Engineer: Our antibody Fv covers a mostly helical face of acyl carrier protein 1, where acidic side chains lie alongside hydrophobic ones.

The target sequence is: MDNIEQRVKKIVAEQLGVAEADIKNESSFVNDLGADSLDTVELVMALEDEFGMEIPDEEAEKITTVQQAIDYARANVKA

The starting binder is: VH: EVQLVQSGAEVKKPGESLKISCKASGYTGTKKYVGWVRQMPGKGLEWMGIIFEDDSATRYSPSFQGQVTISADKSISTAYLQWSSLKASDTAMYYCARLDLKLRPLLYWGQGTLVTVSS VL: DIQMTQSPSSLSASVGDRVTITCQASQDIKRYLNWYQQKPGKAPKLLIYDASTLQTGVPSRFSGSGSGTDFTLTISSLQPEDIATYYCQQGYSPFSMTFGQGTKVEIK

The two are predicted to dock like this:
Amino acid sequence: MDNIEQRVKKIVAEQLGVAEADIKNESSFVNDLGADSLDTVELVMALEDEFGMEIPDEEAEKITTVQQAIDYARANVKA
Amino acid sequence: EVQLVQSGAEVKKPGESLKISCKASGYTGTKKYVGWVRQMPGKGLEWMGIIFEDDSATRYSPSFQGQVTISADKSISTAYLQWSSLKASDTAMYYCARLDLKLRPLLYWGQGTLVTVSS
Amino acid sequence: DIQMTQSPSSLSASVGDRVTITCQASQDIKRYLNWYQQKPGKAPKLLIYDASTLQTGVPSRFSGSGSGTDFTLTISSLQPEDIATYYCQQGYSPFSMTFGQGTKVEIK
């Protein structure tokens, strides 16, 4: 598991109150992990803080699964 | 253009119930976050809580948890703030506001609803 | 809760004066600090977000600075229409937002 994937899963586990081991890359925040819409806002903000990035509203709306969060972080983390 | 239109001023007695409304129009995105802010006479702004209209997810400021109910009817783009039993200390101006995705700035505000509760 | 302390509570200044209002957070809130203007009898209006970004349509005499715990709103040349109460607000805690107590600005 690479560093970005592990960091994303840790944030998801903390924000949604689920065990990290229960998180699959394909997991939907709402449908699989029990998030409501406000949980997903808080999750996006936590990802921004962790990776030092800004996620525009339009892009944040597209981040609905763990894999999508990982993909976004990989594409946007600064060196 | 985003507009938030609140219901009219209310004059009530202690113990009465009340439900005030905030109707939104002009939204172009998928997100409909509505927050409520209290301003007691001569006092500052106080955050009360937020609702996302589409799934009715709510969060309350600790000071207002259990004191009011925030709700919404997404079919008419309307959020509500209600009391089951008003107190004189509920006399205040109540604003609704639209929040950004990140819930940071309160960009659009309703005109306010003045609630007066007197015995 | 994150406490927001504004200074001063009120001030009186002449047209053309530079006015400075400060806001202090009880913990590091990075740049997640907003400023609002509320004129008597009106709803608040967003002036500045993310500490220093001027909202569309706000006159350039308004500016914001700071990060972490200490923030400043500056009006470079006070105008009569700037009579209002100004509030800072932290957006760092998305569901536990807090406002400063307000700064009333008057023309003397």

Analyst: All structures and binding outcomes here are computed, not measured. HC and LC mark the binder's heavy and light chains; unmarked residues are the target's. Numbering is sequential along each chain.

Engineer: HC Ala57 touches Asp36 and Leu38, and LC Phe95 touches Leu38 and Glu42. Is HC A57V + LC F95L expected to improve, impair or maintain binding?

Analyst: It is predicted to improve binding, and both mutations carry forward. Each new side chain keeps the same partners, so one or both may fit better around Leu38.

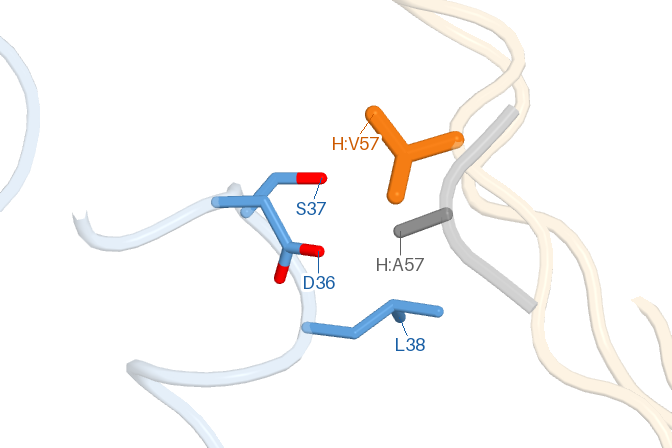
HC A57V near Asp36 and Leu38, with the old side chain gray, the new one orange and target residues blue. These views use one predicted model apiece and draw its polar contacts as dashes; only those that persist from model to model count as bonds in the text.

Engineer: How does HC Y33E + HC L101I + HC R104W + LC S93G compare with the best design so far? HC Tyr33 covers Leu38 and Val41; HC Leu101 meets Val41, Val44, Ala60 and Glu61. HC Arg104 grazes Asp57, and LC Ser93 grazes Glu42.

Analyst: It is predicted to underperform and is dropped. HC Ile101 and HC Trp104 reach Val41, but HC Glu33 finds no lasting partner. Trading an aromatic ring for a charge plausibly suits this hydrophobic patch poorly.

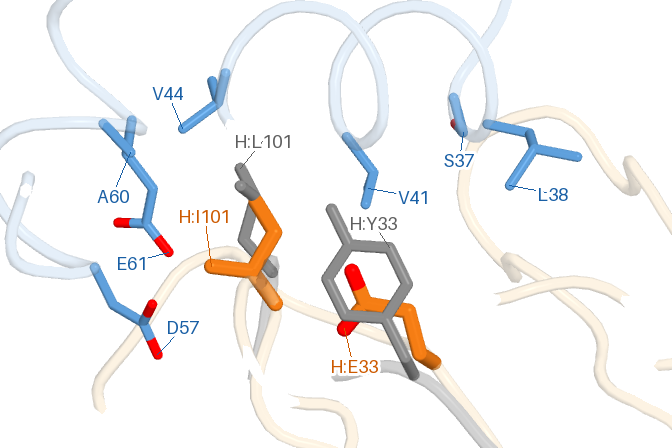
HC L101I + HC Y33E with Leu38, Val41 and Asp57.

Engineer: HC Phe52 rests on Ser37; LC Tyr32 touches Met45 and hydrogen-bonds to Asp49. True or false: HC F52N + LC Y32H leaves modelled binding about equal?

Analyst: False; predicted binding is better, and both are kept. HC Asn52 hydrogen-bonds to Ser37, whose hydroxyl may prefer a polar partner. LC His32 retains the old contacts and adds packing against Asp49. Either could explain the gain.

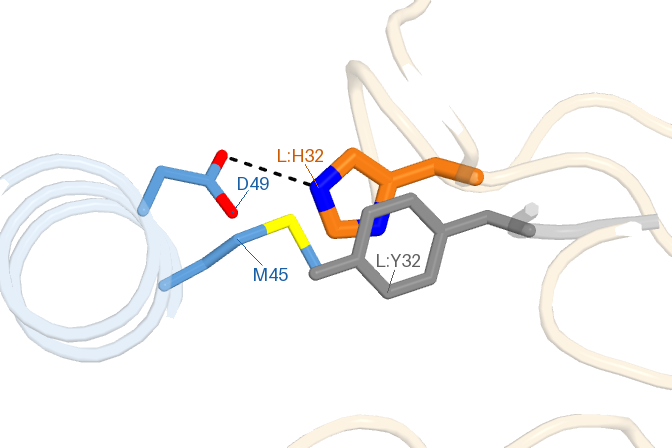
LC Y32H with Met45 and Asp49.

Engineer: HC Arg59 forms salt bridges with Asp36 and Asp39 and touches Leu38. LC Pro94 meets Val41, Glu42 and Met45. Does HC R59W + LC P94H leave computed binding unchanged?

Analyst: No, predicted binding falls sharply. LC His94 makes a backbone hydrogen bond to Glu42, but HC Trp59 only brushes Leu38. Losing the salt bridges is a likely cause.

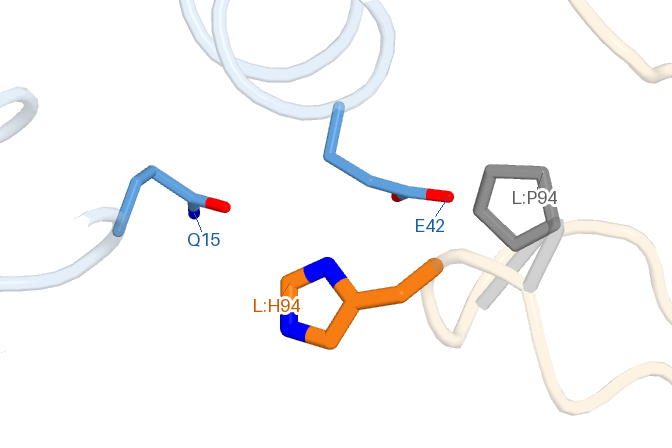
LC P94H near Gln15 and Glu42, with the old binder overlaid on the new pose.

Engineer: Estimate the effect of HC I50Y + HC V57Q + LC G91W + LC S93R. HC Val57 contacts Asp36 and Leu38; the others skim Leu38, Met45 and Glu42, respectively.

Analyst: It is expected to impair binding severely. HC Tyr50 and HC Gln57 meet Leu38, and LC Trp91 meets Met45. These contacts don't explain so large a loss.

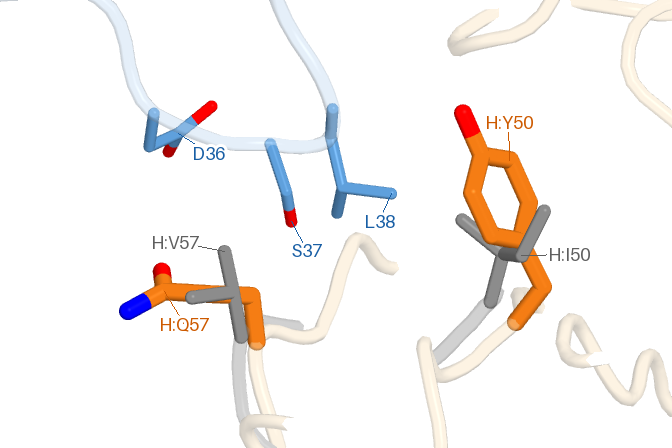
HC V57Q + HC I50Y with Asp36 and Leu38.

Engineer: HC Leu101 touches Val41, Ala60 and Glu61, while HC Arg104 has no stable partner. How does HC L101A + HC R104K compare?

Analyst: It is predicted to roughly match the best design so far, which stays. HC Ala101 makes only glancing contacts, while HC Lys104 touches Met45 and pairs with Glu48. Loss and gain may cancel.

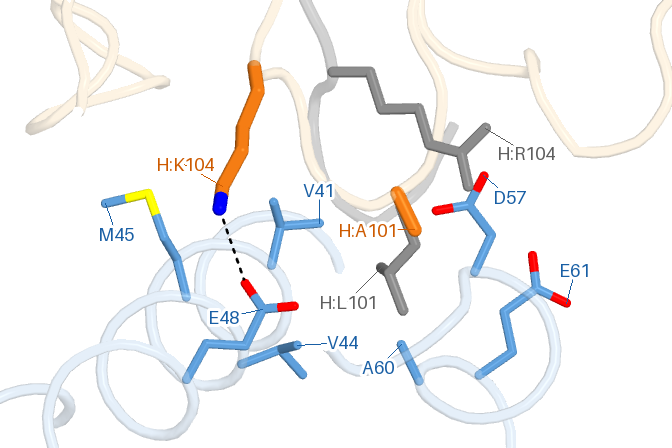
HC L101A + HC R104K with Val41, Met45 and Glu48.

Engineer: HC Leu103 touches Val41, LC Gly91 grazes Met45, and LC Leu95 meets Leu38 and Glu42. Is it true that HC L103I + LC G91F + LC L95R is expected to bind about equally?

Analyst: No, this candidate is predicted to bind worse. LC Arg95 bridges to Asp39 and Glu42, and LC Phe91 meets Met45, but HC Ile103 loses Val41. Disturbed packing may outweigh the new charge pairs.

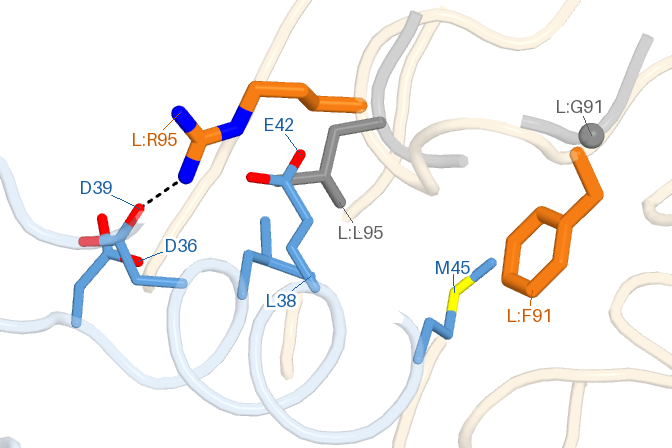
LC L95R + LC G91F with Asp39, Glu42 and Met45.

Engineer: HC Lys31 brushes Asp57, and HC Asn52 hydrogen-bonds to Ser37. Is predicted binding unchanged by HC K31W + HC N52L?

Analyst: No, modelled binding goes down. HC Trp31 finds no steady partner, and neighboring HC Thr30 loses its contacts. HC Leu52's side chain cannot hydrogen-bond to Ser37, which probably contributes.

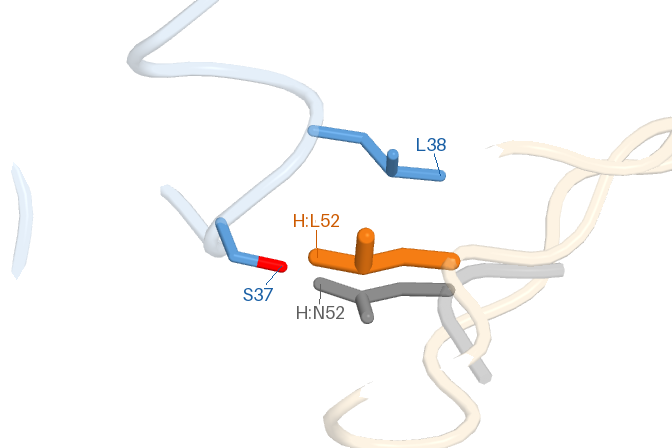
HC N52L near Ser37 and Leu38, with the old binder overlaid on the new pose.

Engineer: Would HC T30A + HC N52L + HC T58G be expected to improve, impair or maintain binding? HC Thr30 touches Asp57, Glu58 and Glu61, HC Asn52 bonds to Ser37, and HC Thr58 skims Leu38.

Analyst: It is predicted to impair binding greatly, despite new salt bridges elsewhere. HC Ala30 loses contact, and HC Leu52 again gives up the Ser37 bond. That bond is a recurring suspect, though glycine may also loosen the loop.

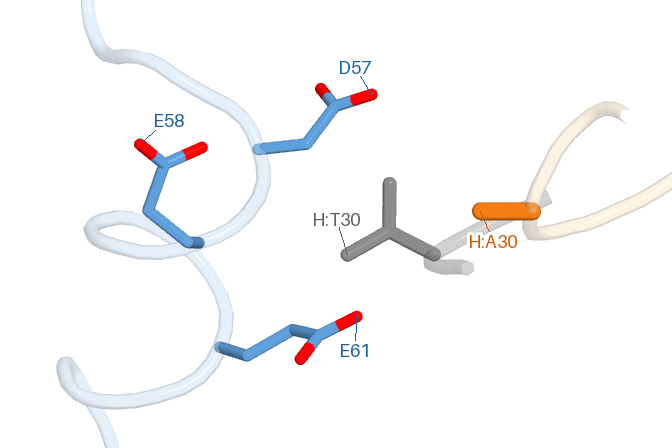
HC T30A with Asp57, Glu58 and Glu61.

Engineer: HC Asp55 also hydrogen-bonds to Ser37, and HC Leu103 rests against Val41. Evaluate HC D55F + HC L103V.

Analyst: It is predicted to fall far below the best design so far. HC Phe55 touches Ser37 without a hydrogen bond, and HC Val103 loses Val41. Either loss could matter.

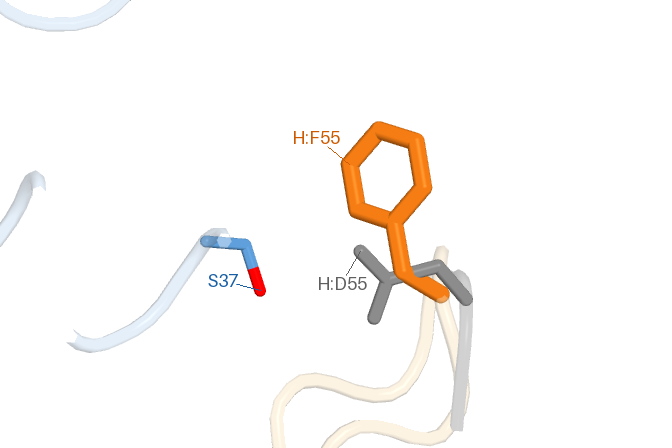
HC D55F with Ser37.

Engineer: HC D55G + HC L103E + LC G91P replaces those same partners of Ser37 and Val41, plus the glycine near Met45. Modelled binding stays about equal, true or false?

Analyst: False; predicted binding is far worse. No reliable bound arrangement emerges, so there are no contacts to explain the loss.

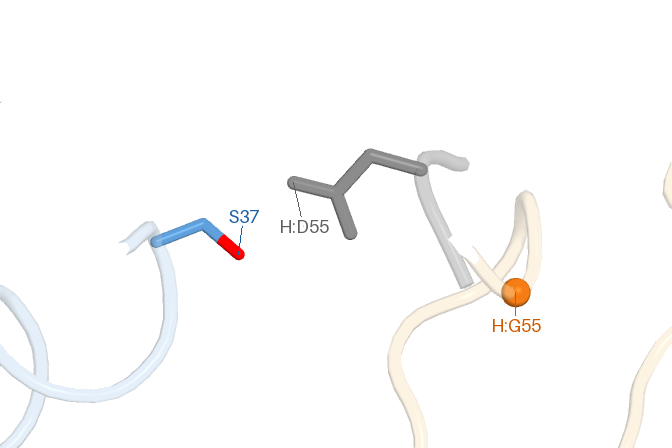
HC D55G near Ser37, with the candidate overlaid on the earlier design's pose.

Engineer: LC Ser93 grazes Glu42, and LC Leu95 contacts Leu38 and Glu42. Does LC S93G + LC L95G leave computed binding unchanged?

Analyst: Yes, predicted binding is about the same, and neither is adopted. LC Gly95 makes no lasting contact, suggesting the leucine's packing is dispensable here.

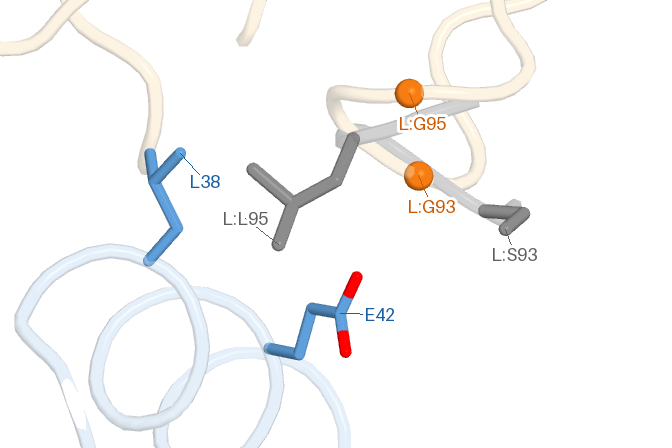
LC L95G + LC S93G with Leu38 and Glu42.

Engineer: Estimate the effect of HC D100S + HC P105A + LC K30L + LC Y92F. HC Asp100 lies against Asp57, and HC Pro105 has no steady contact. LC Lys30 skims Asp49; LC Tyr92 skims Met45 and Asp49.

Analyst: Predicted binding improves, and all are kept. LC Leu30 packs against Asp49, HC Leu101 gains Met45, and HC Arg104 bonds to Met45's backbone and pairs with Asp49. HC Ser100 has no stable partner but may relieve repulsion from Asp57. No single mutation can be credited.

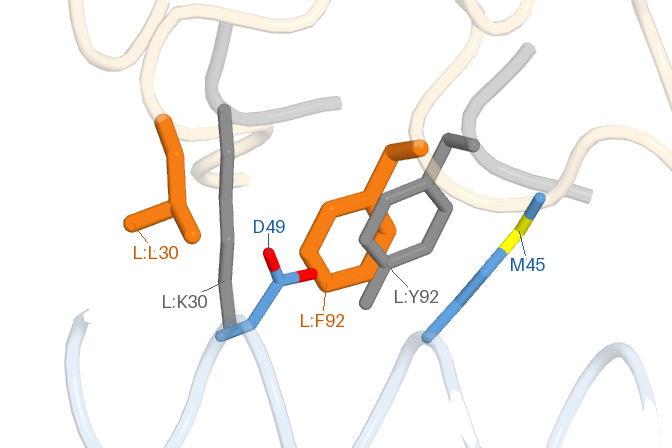
LC K30L + LC Y92F with Met45 and Asp49.

Engineer: HC Asp55 bonds to Ser37, LC Leu30 touches Asp49, and LC Leu95 meets Leu38 and Glu42. How does HC D55G + LC L30A + LC L95Y compare?

Analyst: It is expected to underperform by a wide margin, and its placement is too uncertain to read contacts. Repeated losses on replacing HC Asp55 implicate that residue, although it never changes alone.

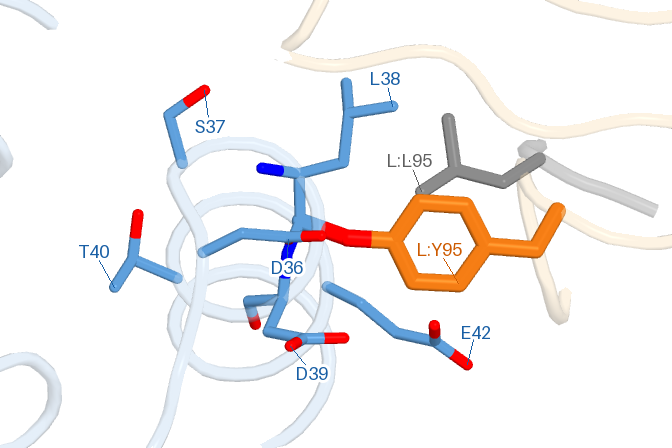
LC L95Y with Leu38, Asp39 and Glu42.

Engineer: HC Thr30 now grazes Glu61, HC Val34 has no steady contact, and LC Pro94 touches Met45. True or false: HC T30L + HC V34T + LC P94A is expected to bind about equally?

Analyst: False; it is predicted to bind better and becomes the best design so far. LC Ala94 keeps Met45, and neither new HC residue holds the target. HC Lys31 gains a salt bridge to Glu61, so the benefit may come through loop positioning.

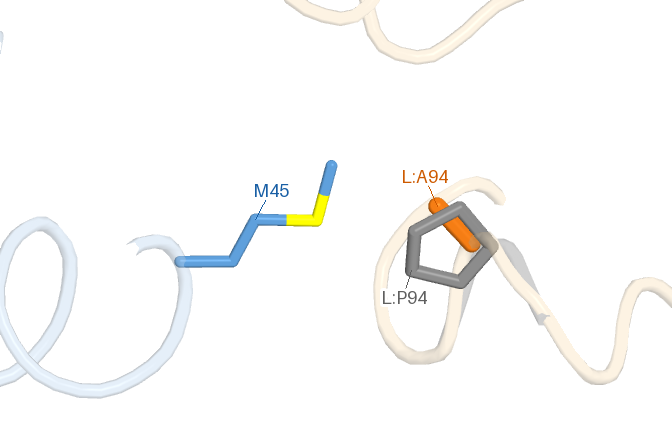
LC P94A with Met45.

Engineer: HC Lys31 pairs with Glu61, HC Arg59 with Asp36, Asp39 and Glu42, and HC Arg104 with Glu48 and Asp49. Does HC K31M + HC R59Y + HC R104F leave modelled binding unchanged?

Analyst: No, expected binding drops steeply, with no dependable bound position. Removing positive charges that face this acidic surface is the likely reason.

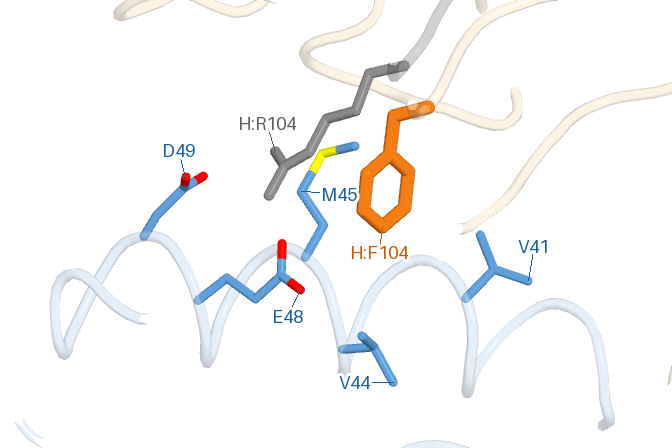
HC R104F with Met45, Glu48 and Asp49.

Engineer: Which design is best overall?

Analyst: The one carrying HC T30L + V34T + F52N + A57V + D100S + P105A and LC K30L + Y32H + Y92F + P94A + F95L. It is predicted to bind far better than the start, with a confidently modelled interface.

Its sequence is: VH: EVQLVQSGAEVKKPGESLKISCKASGYTGLKKYTGWVRQMPGKGLEWMGIINEDDSVTRYSPSFQGQVTISADKSISTAYLQWSSLKASDTAMYYCARLSLKLRALLYWGQGTLVTVSS VL: DIQMTQSPSSLSASVGDRVTITCQASQDILRHLNWYQQKPGKAPKLLIYDASTLQTGVPSRFSGSGSGTDFTLTISSLQPEDIATYYCQQGFSALSMTFGQGTKVEIK

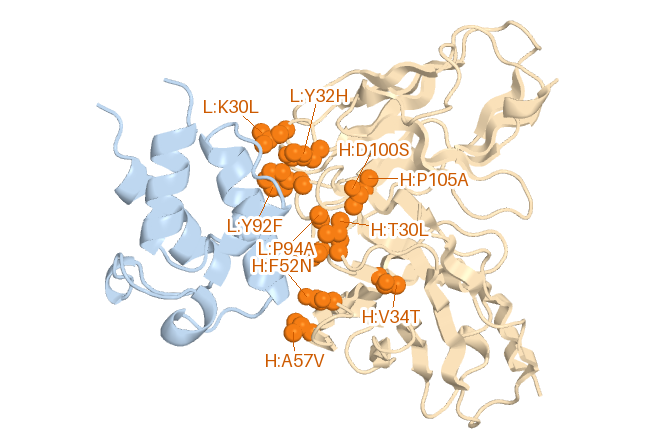
The final complex, with the target pale blue, the binder pale orange and changed side chains as orange spheres.

Engineer: What does this target want from a binder?

Analyst: The predictions favor positive side chains facing its acids: HC Arg59 at Asp36, Asp39 and Glu42, HC Arg104 at Glu48 and Asp49, and HC Lys31 at Glu61. They favor hydrogen-bonding partners for Ser37, here HC Asn52 and HC Asp55, and for Asp49, here LC His32. Leu38, Val41 and Met45 take nonpolar cover from HC Tyr33, HC Val57, HC Leu101 and LC Ala94, while LC Leu95 seems less essential.

They disfavor losing the Ser37 bonds, making HC Arg59 aromatic, and placing acids at HC positions 33 or 100. Candidates replacing HC Leu103 or LC Gly91 also consistently fare worse. Because the mutations come in groups, each preference remains an inference.